# Designing a minibinder against a head-tail adaptor protein

The target was the head-tail adaptor protein of Aurantimonas coralicida.

Target sequence: MTIDFAGLLDAPAYEIFGVEAVLTPVGRLPLTLDVLNHIVEVEEAGDSGVVVPTVRPAVDLQLADLAPAGFGREDLVKAEVTFGGVRYRVLATAPTSNARELRLILIEDA

Starting binder sequence: MSKKEKELKIALKEKLRKLFKEQIKLIIKLAGEYGVPDKELIKIINEFIKAMKEIKEVFEEIEEELEKKKQ

In silico complex, binder last:
């Protein structure tokens, strides 16, 4: 039996440090999953067209958690994400340090 | 809870998560270098996971004590 030791690390991190979120892609049914909450700096074009660093909320999720709902990465753009009583919208997806996880860059929806 | 306190909690949890992952990566790397059997490595990883759960519980207890002092 071959053991994926790196994979043993992923799920416990979400169990220990994660928060429960509801992910609702555009036109799809909501999916409840655990996510890791982050604050990230991203480069965005401002109104002047100049690229500036912007601080945004972000979450990481496990791609395996999307499989039962059949969501792909492309389904997540503009998706709604709710956690901690706050509603967010996905601006972009980004890779993480491994292929099993995905980062969602968020903007708070009033 | 203030916005600053929420941001500090997020940052603290992120630092703890990064520490957790870096220590496990190091454990796996060293185990490979020393030829630790897979069965023993699983045990070591599970003990570290247990320890991290206990540490998180201690932090939650400390947060509850600090909230009581604010009242």
């Amino acid at each position: 039996m071959t053991i994926d030791f790196a994979g043993l690390l992923d799920a416990p991190a979400y169990e220990i440090f994660g928060v429960e979120a509801v992910l609702t892609p555009v036109g799809r049914l909501p999916l409840t999953l655990d996510v890791l909450n982050h604050i990230v700096e991203v480069e965005e074009a401002g109104d002047s067209g100049v690229v500036v660093p912007t601080v945004r909320p972000a979450v990481d999720l496990q791609l395996a958690d999307l499989a039962p709902a059949g969501f792909g990465r492309e389904d997540l753009v503009k998706a709604e994400v709710t956690f901690g009583g706050v509603r967010y919208r996905v601006l972009a997806t980004a890779p993480t340090s491994n292929a099993r996880e995905l980062r969602l860059i968020l903007i708070e929806d009033a | 809870m203030s916005k600053k306190e929420k941001e500090l909690k997020i940052a603290l949890k992120e630092k703890l998560r990064k520490l957790f992952k870096e220590q496990i990566k190091l454990i796996i790397k060293l185990a490979g270098e020393y030829g630790v059997p897979d069965k023993e490595l699983i045990k070591i990883i599970n003990e570290f996971i247990k320890a991290m759960k206990e540490i998180k519980e201690v932090f939650e207890e400390i947060e509850e004590e600090l909230e009581k002092k604010k009242q």

All structures and binding changes below were predicted by a computational model, not measured.

## Round 1: E57K

Predicted binding was unchanged by E57K, so the starting design remained the incumbent. Neither glutamate nor lysine at this site in the binder's second helix made lasting contact with the target, which probably explains why the charge could be reversed.

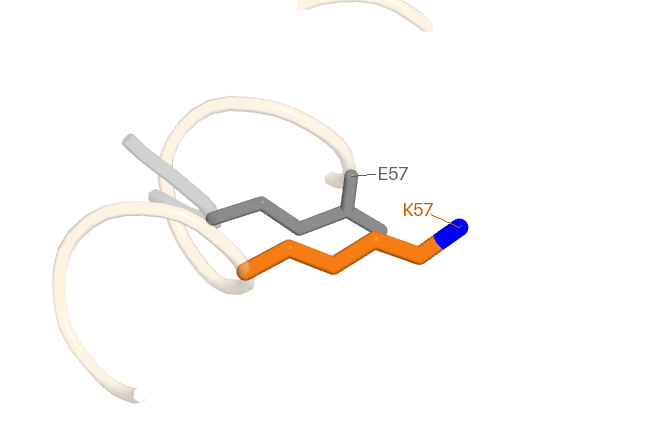
E57K, with no target residue near enough to draw; close-ups show the old side chain in gray, the new in orange and target residues in blue. These views use one predicted model apiece and draw its polar contacts as dashes; the text follows the consensus of the predictions, so the two can differ.

## Round 2: L16E

L16E was predicted to be harmless but offered no gain, and was set aside. In the binder's first helix, glutamate lay against target Phe17 just as leucine had. This position apparently did not require a fully hydrophobic side chain.

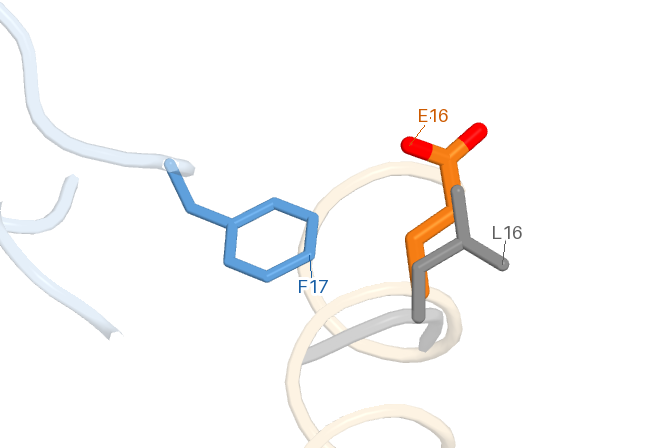
L16E beside target Phe17.

## Round 3: D38M/I49G

D38M/I49G was predicted to diminish binding and was dropped. In the second helix, binder Asp38 had touched target Ile3, and binder Ile49 had rested on target Pro12. The variant could not be placed reliably. Glycine removes packing surface and weakens helices, making it a plausible but unproven cause.

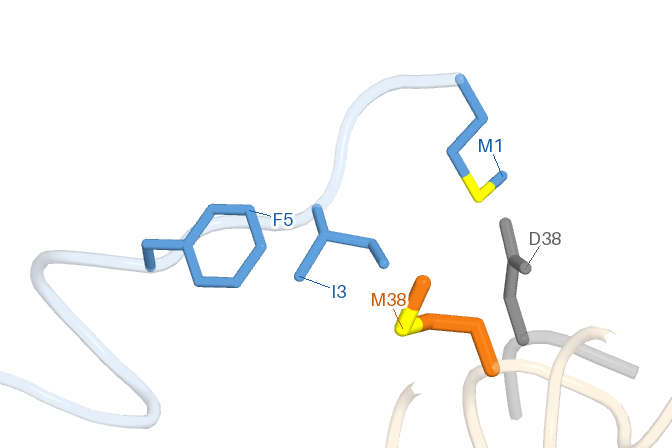
D38M with target Met1, Ile3 and Phe5.

## Round 4: E7R/L41M

The model rated E7R/L41M about as likely to bind as the incumbent, which stayed. Binder Arg7 met target Ile39 as glutamate had, presumably through the aliphatic stem both share. Binder Met41 gave up leucine's contact with target Phe5 at no evident net cost.

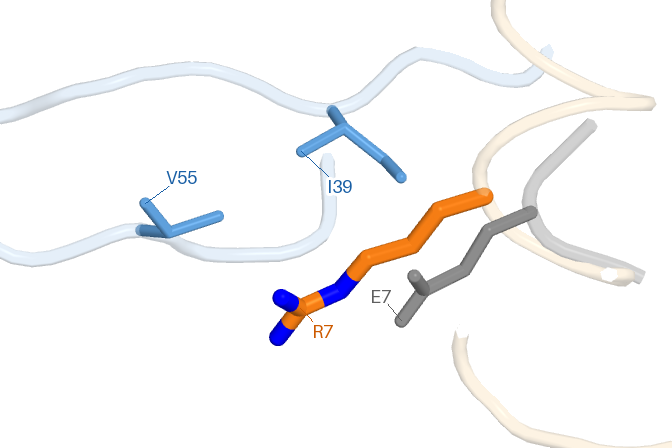
E7R with target Ile39 and Val55.

## Round 5: I28V/K56A

I28V/K56A left predicted binding about where it was and was not kept. The smaller binder Val28 still reached target Phe5. Binder Ala56 lost lysine's hydrogen bond to the backbone of target Ile16, and the salt bridge from binder Lys21 to target Glu101 also disappeared. Neither polar link seemed essential.

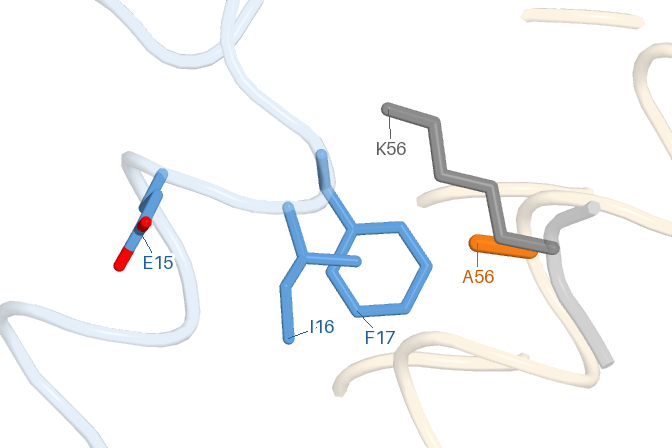
K56A with target Glu15, Ile16 and Phe17.

## Round 6: R17L

R17L was predicted to boost binding and became the incumbent. In the first helix, binder Arg17 had lain against target Phe17 and Leu36 while hydrogen-bonding to target His38. Leucine surrendered that bond, kept both nonpolar contacts and added target Ala13. Binder Lys13 also gained a hydrogen bond to the backbone of target Phe17. This hydrophobic patch probably suited leucine better than a charged group that is costly to bury.

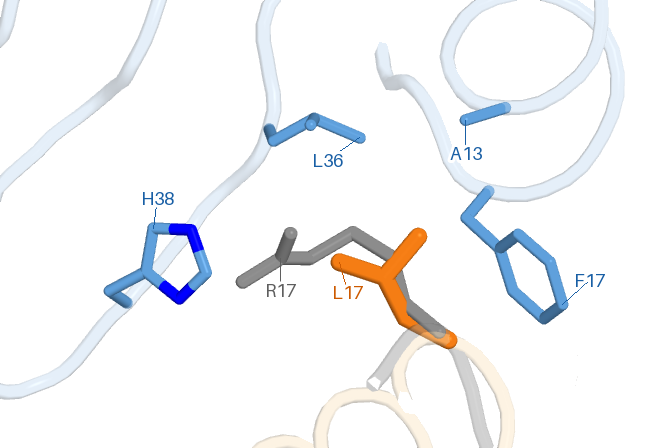
R17L among target Ala13, Phe17, Leu36 and His38.

## Round 7: I10F/I28L

With I10F/I28L, predicted binding held steady, and the incumbent stood. Binder Phe10 covered the same target strand residues as isoleucine, Asn37, His38 and Ile39, while binder Leu28 stayed on target Phe5. Both first-helix sites seemed to accept different hydrophobic shapes.

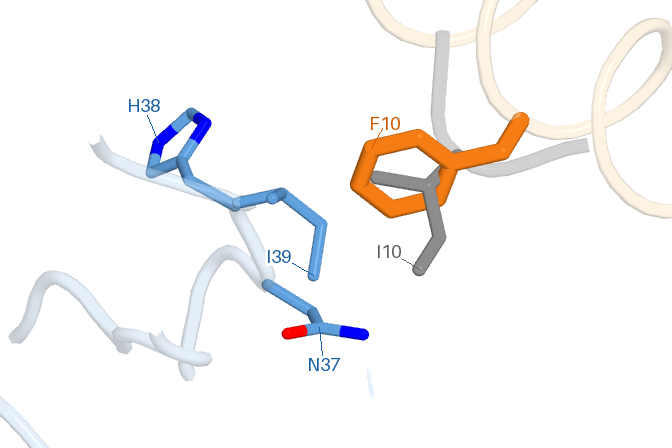
I10F against target Asn37, His38 and Ile39.

## Round 8: F20Y/L41F

F20Y/L41F underperformed in silico and was discarded. Binder Tyr20 kept phenylalanine's contacts with target Ala13, Ile16 and Phe17, reached target Leu9 and hydrogen-bonded to the backbone of target Leu8. Binder Phe41 settled on target Ile3 and Leu8, whereas leucine had only grazed the target. Binder Lys13 lost its backbone hydrogen bond. These largely richer contacts did not explain the decline, although crowding or a buried hydroxyl might have contributed.

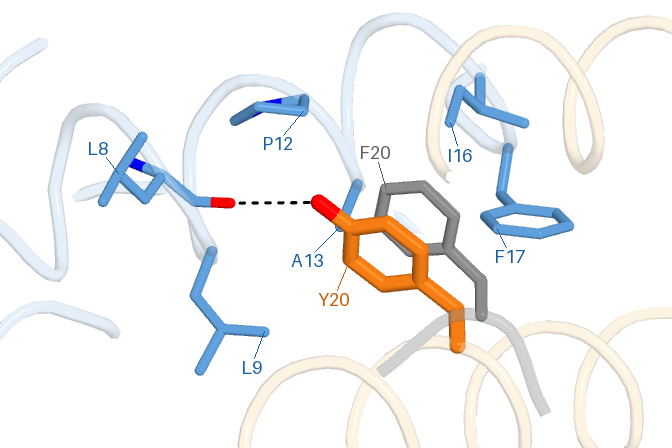
F20Y with target Leu8, Leu9, Pro12, Ala13, Ile16 and Phe17.

## Round 9: E14K

E14K was predicted to be severely harmful and was rejected. Binder Glu14, in the first helix, had leaned on target His38 and formed hydrogen bonds to it and to the backbone of target Ile39. With lysine, the model found no dependable arrangement of the complex. A carboxylate accepts hydrogen bonds and lysine's ammonium group cannot, so the change probably removed an anchor.

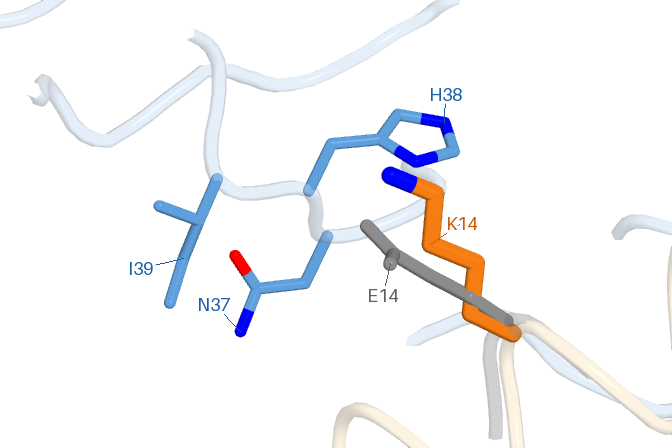
E14K beside target Asn37, His38 and Ile39.

## Round 10: E14K/D38E

Predicted binding was reduced by E14K/D38E, which was also rejected. Binder Lys14 only brushed target His38 and Ile39, without glutamate's hydrogen bonds. Binder Glu38 kept aspartate's contact with target Met1 and extended to target Ile3. That added reach may have softened the loss relative to E14K alone, but did not cancel it.

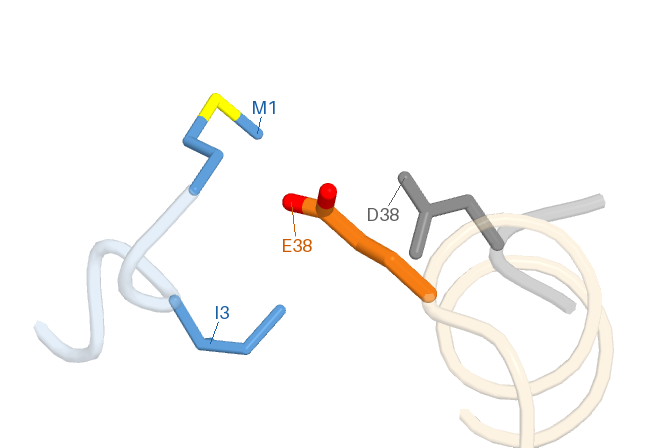
D38E near target Met1 and Ile3.

## Round 11: D38N/K53Q

By the model, D38N/K53Q was less likely to bind, so the incumbent remained. Binder Asn38 touched target Met1 as aspartate had. Binder Gln53, in the second helix, stayed on target Ile16 but lost lysine's salt bridge to target Glu15. The missing charge pair was the likelier cause, though neither change was tested alone.

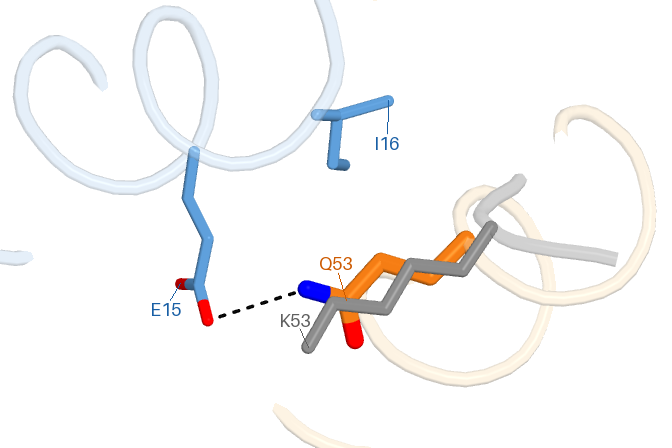
K53Q beside target Glu15 and Ile16.

## Round 12: L17G/M52L

L17G/M52L sharply diminished predicted binding and was abandoned. Binder Leu17 had covered target Ala13, Phe17 and Leu36, with binder Met52 also touching target Phe17. The variant's placement was too uncertain to assign contacts. Glycine would leave this hydrophobic patch unfilled, a reading consistent with round 6, although M52L may have shared the blame.

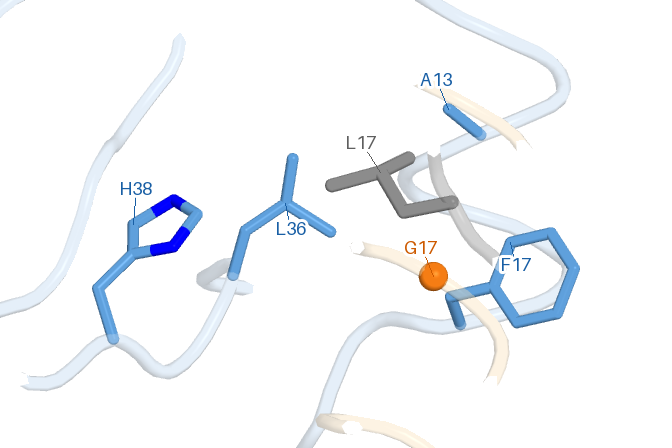
L17G with target Ala13, Phe17, Leu36 and His38.

## Round 13: I24V/I42N

I24V/I42N outperformed the incumbent in silico and replaced it. Binder Val24 preserved isoleucine's contact with target Leu9. Binder Ile42 had no persistent partner in the incumbent, and asparagine there only skimmed target Leu8. Elsewhere, binder Ile28 gained target Ile3, while binder Lys13 lost its hydrogen bond. The smaller valine may have let the helix settle closer, or asparagine may have better suited an exposed site.

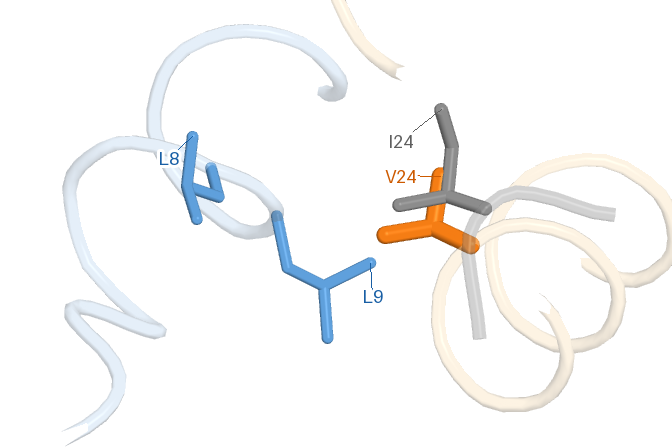
I24V near target Leu8 and Leu9.

## Round 14: V24R/I45R

Predicted binding fell steeply with V24R/I45R, and the pair was dropped. Binder Val24 and Ile45, one on each helix, had rested on target Leu9 and Leu8, respectively. No credible bound structure emerged with the arginines. Long, charged side chains probably fitted poorly against these leucines, though their separate effects were unknown.

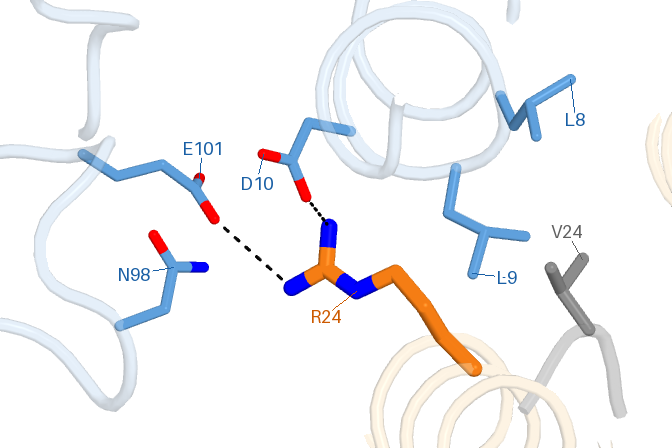
V24R with target Leu8, Leu9, Asp10, Asn98 and Glu101.

## Round 15: G32I/P37T

G32I/P37T was predicted to be helpful and was carried forward. Binder Gly32, late in the first helix, had made no lasting contact, whereas isoleucine reached target Ile3. Position 37, in the binder's loop, stayed clear of the target as either proline or threonine. The extended hydrophobic contact was the visible gain, but an effect on the loop could not be excluded.

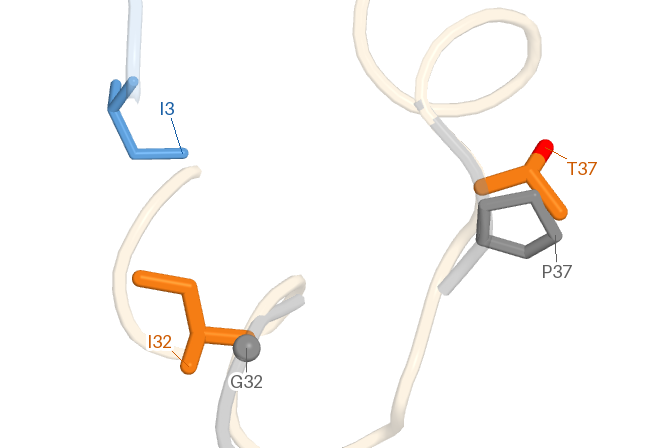
G32I/P37T with target Ile3.

## Round 16: K13Q/V36K

Predicted binding improved with K13Q/V36K, which became the incumbent. Binder Lys13 had been lying on target Phe17 and once again hydrogen-bonding to its backbone, whereas glutamine made only glancing contact. In the binder's loop, Lys36 brushed target Met1 where valine had had no steady partner, and binder Asp38 lost its contact with that methionine. The contacts did not account for the gain.

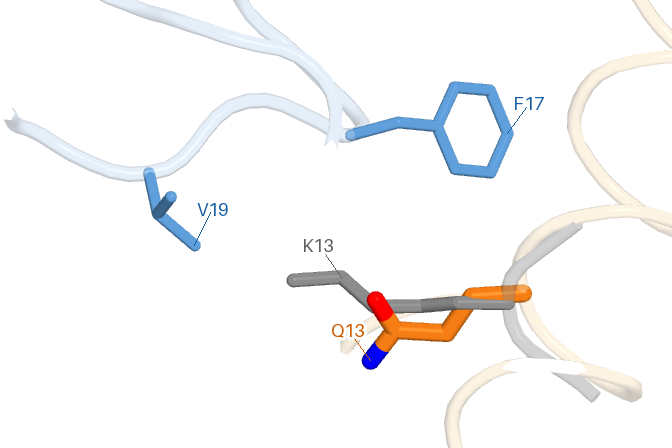
K13Q near target Phe17 and Val19.

## Round 17: L16A/I45M

L16A/I45M was predicted to be harmful and was not retained. Binder Ala16 still touched target Phe17, and binder Met45 still met target Leu8. However, binder Lys25 lost target Leu9, and binder Lys56 lost target Phe17. Alanine offers less surface than leucine or glutamate, and methionine is more flexible than isoleucine, so either could have loosened the fit.

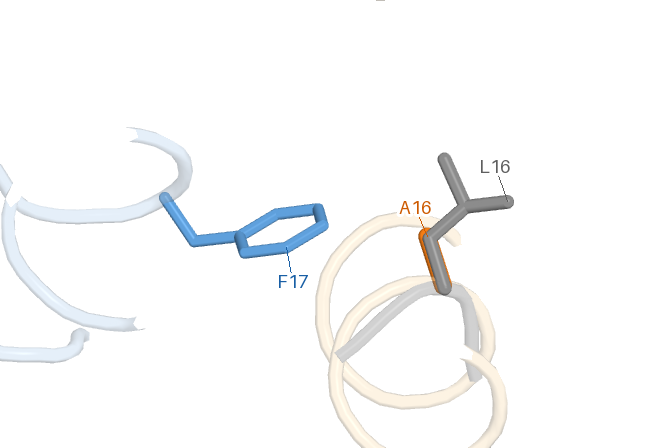
L16A beside target Phe17.

## Round 18: E7R

On its own, E7R made no real difference to predicted binding, and the incumbent stayed. Binder Arg7 lay against target Ile39 just as glutamate had. As in round 4, the sign of the charge seemed unimportant here.

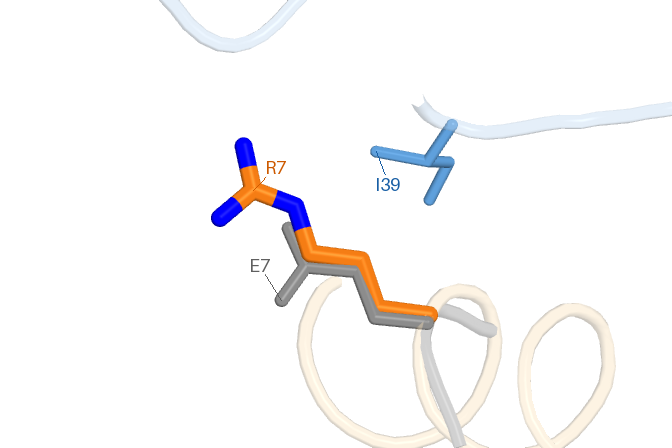
E7R beside target Ile39.

## Round 19: F20L

F20L made the design less likely to bind, by the model, and was discarded. Binder Phe20 had spanned target Pro12, Ala13, Ile16 and Phe17, but leucine held none of them. The binder shifted, and its Glu14 gained a salt bridge to target Arg103 while losing the hydrogen bond to the backbone of target Ile39. Leucine was probably too small to take the ring's place.

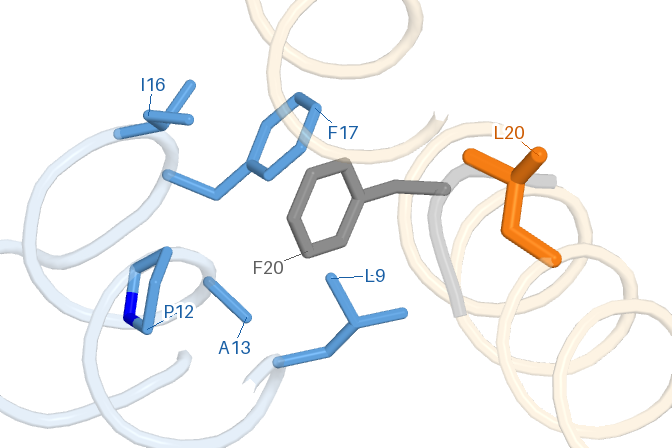
F20L with target Leu9, Pro12, Ala13, Ile16 and Phe17.

## The final design

The best design was the incumbent from round 16, carrying K13Q/R17L/I24V/G32I/V36K/P37T/I42N. It far outperformed the starting design in silico, and its interface was predicted with confidence.

Final binder sequence: MSKKEKELKIALQEKLLKLFKEQVKLIIKLAIEYGKTDKELNKIINEFIKAMKEIKEVFEEIEEELEKKKQ

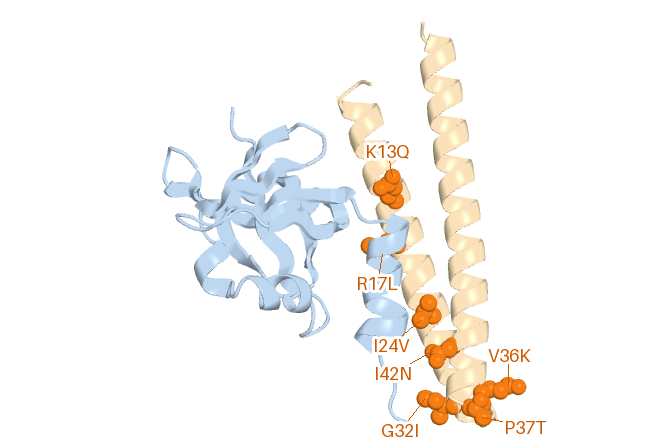
The whole final complex, with the target in pale blue, the binder in pale orange and side chains that differ from the start as orange spheres.

## What this target wants

The predictions favored a hydrophobic binder face along the target's N-terminal helix. At its center, binder Phe20 covered target Pro12, Ala13, Ile16 and Phe17, while binder Leu17 met target Phe17 and Leu36. Binder Val24, Ile45 and Ile49 supplied aliphatic partners for target Leu9, Leu8 and Pro12, respectively. Binder Ile28 and Ile32 extended the surface to target Ile3, although much of this support came from paired changes.

Among polar residues, the model most clearly favored binder Glu14, accepting hydrogen bonds at target His38 and Ile39. A positive charge at binder position 53, opposite target Glu15, also seemed worth keeping. Binder positions 7 and 57 tolerated either charge, and positions 10 and 28 accepted other hydrophobic residues.

The predictions argued directly against lysine at binder position 14 and leucine at 20. With less certainty, they also disfavored glycine at 17 or 49, arginine at 24 or 45, and the bulkier pairing of Tyr20 with Phe41.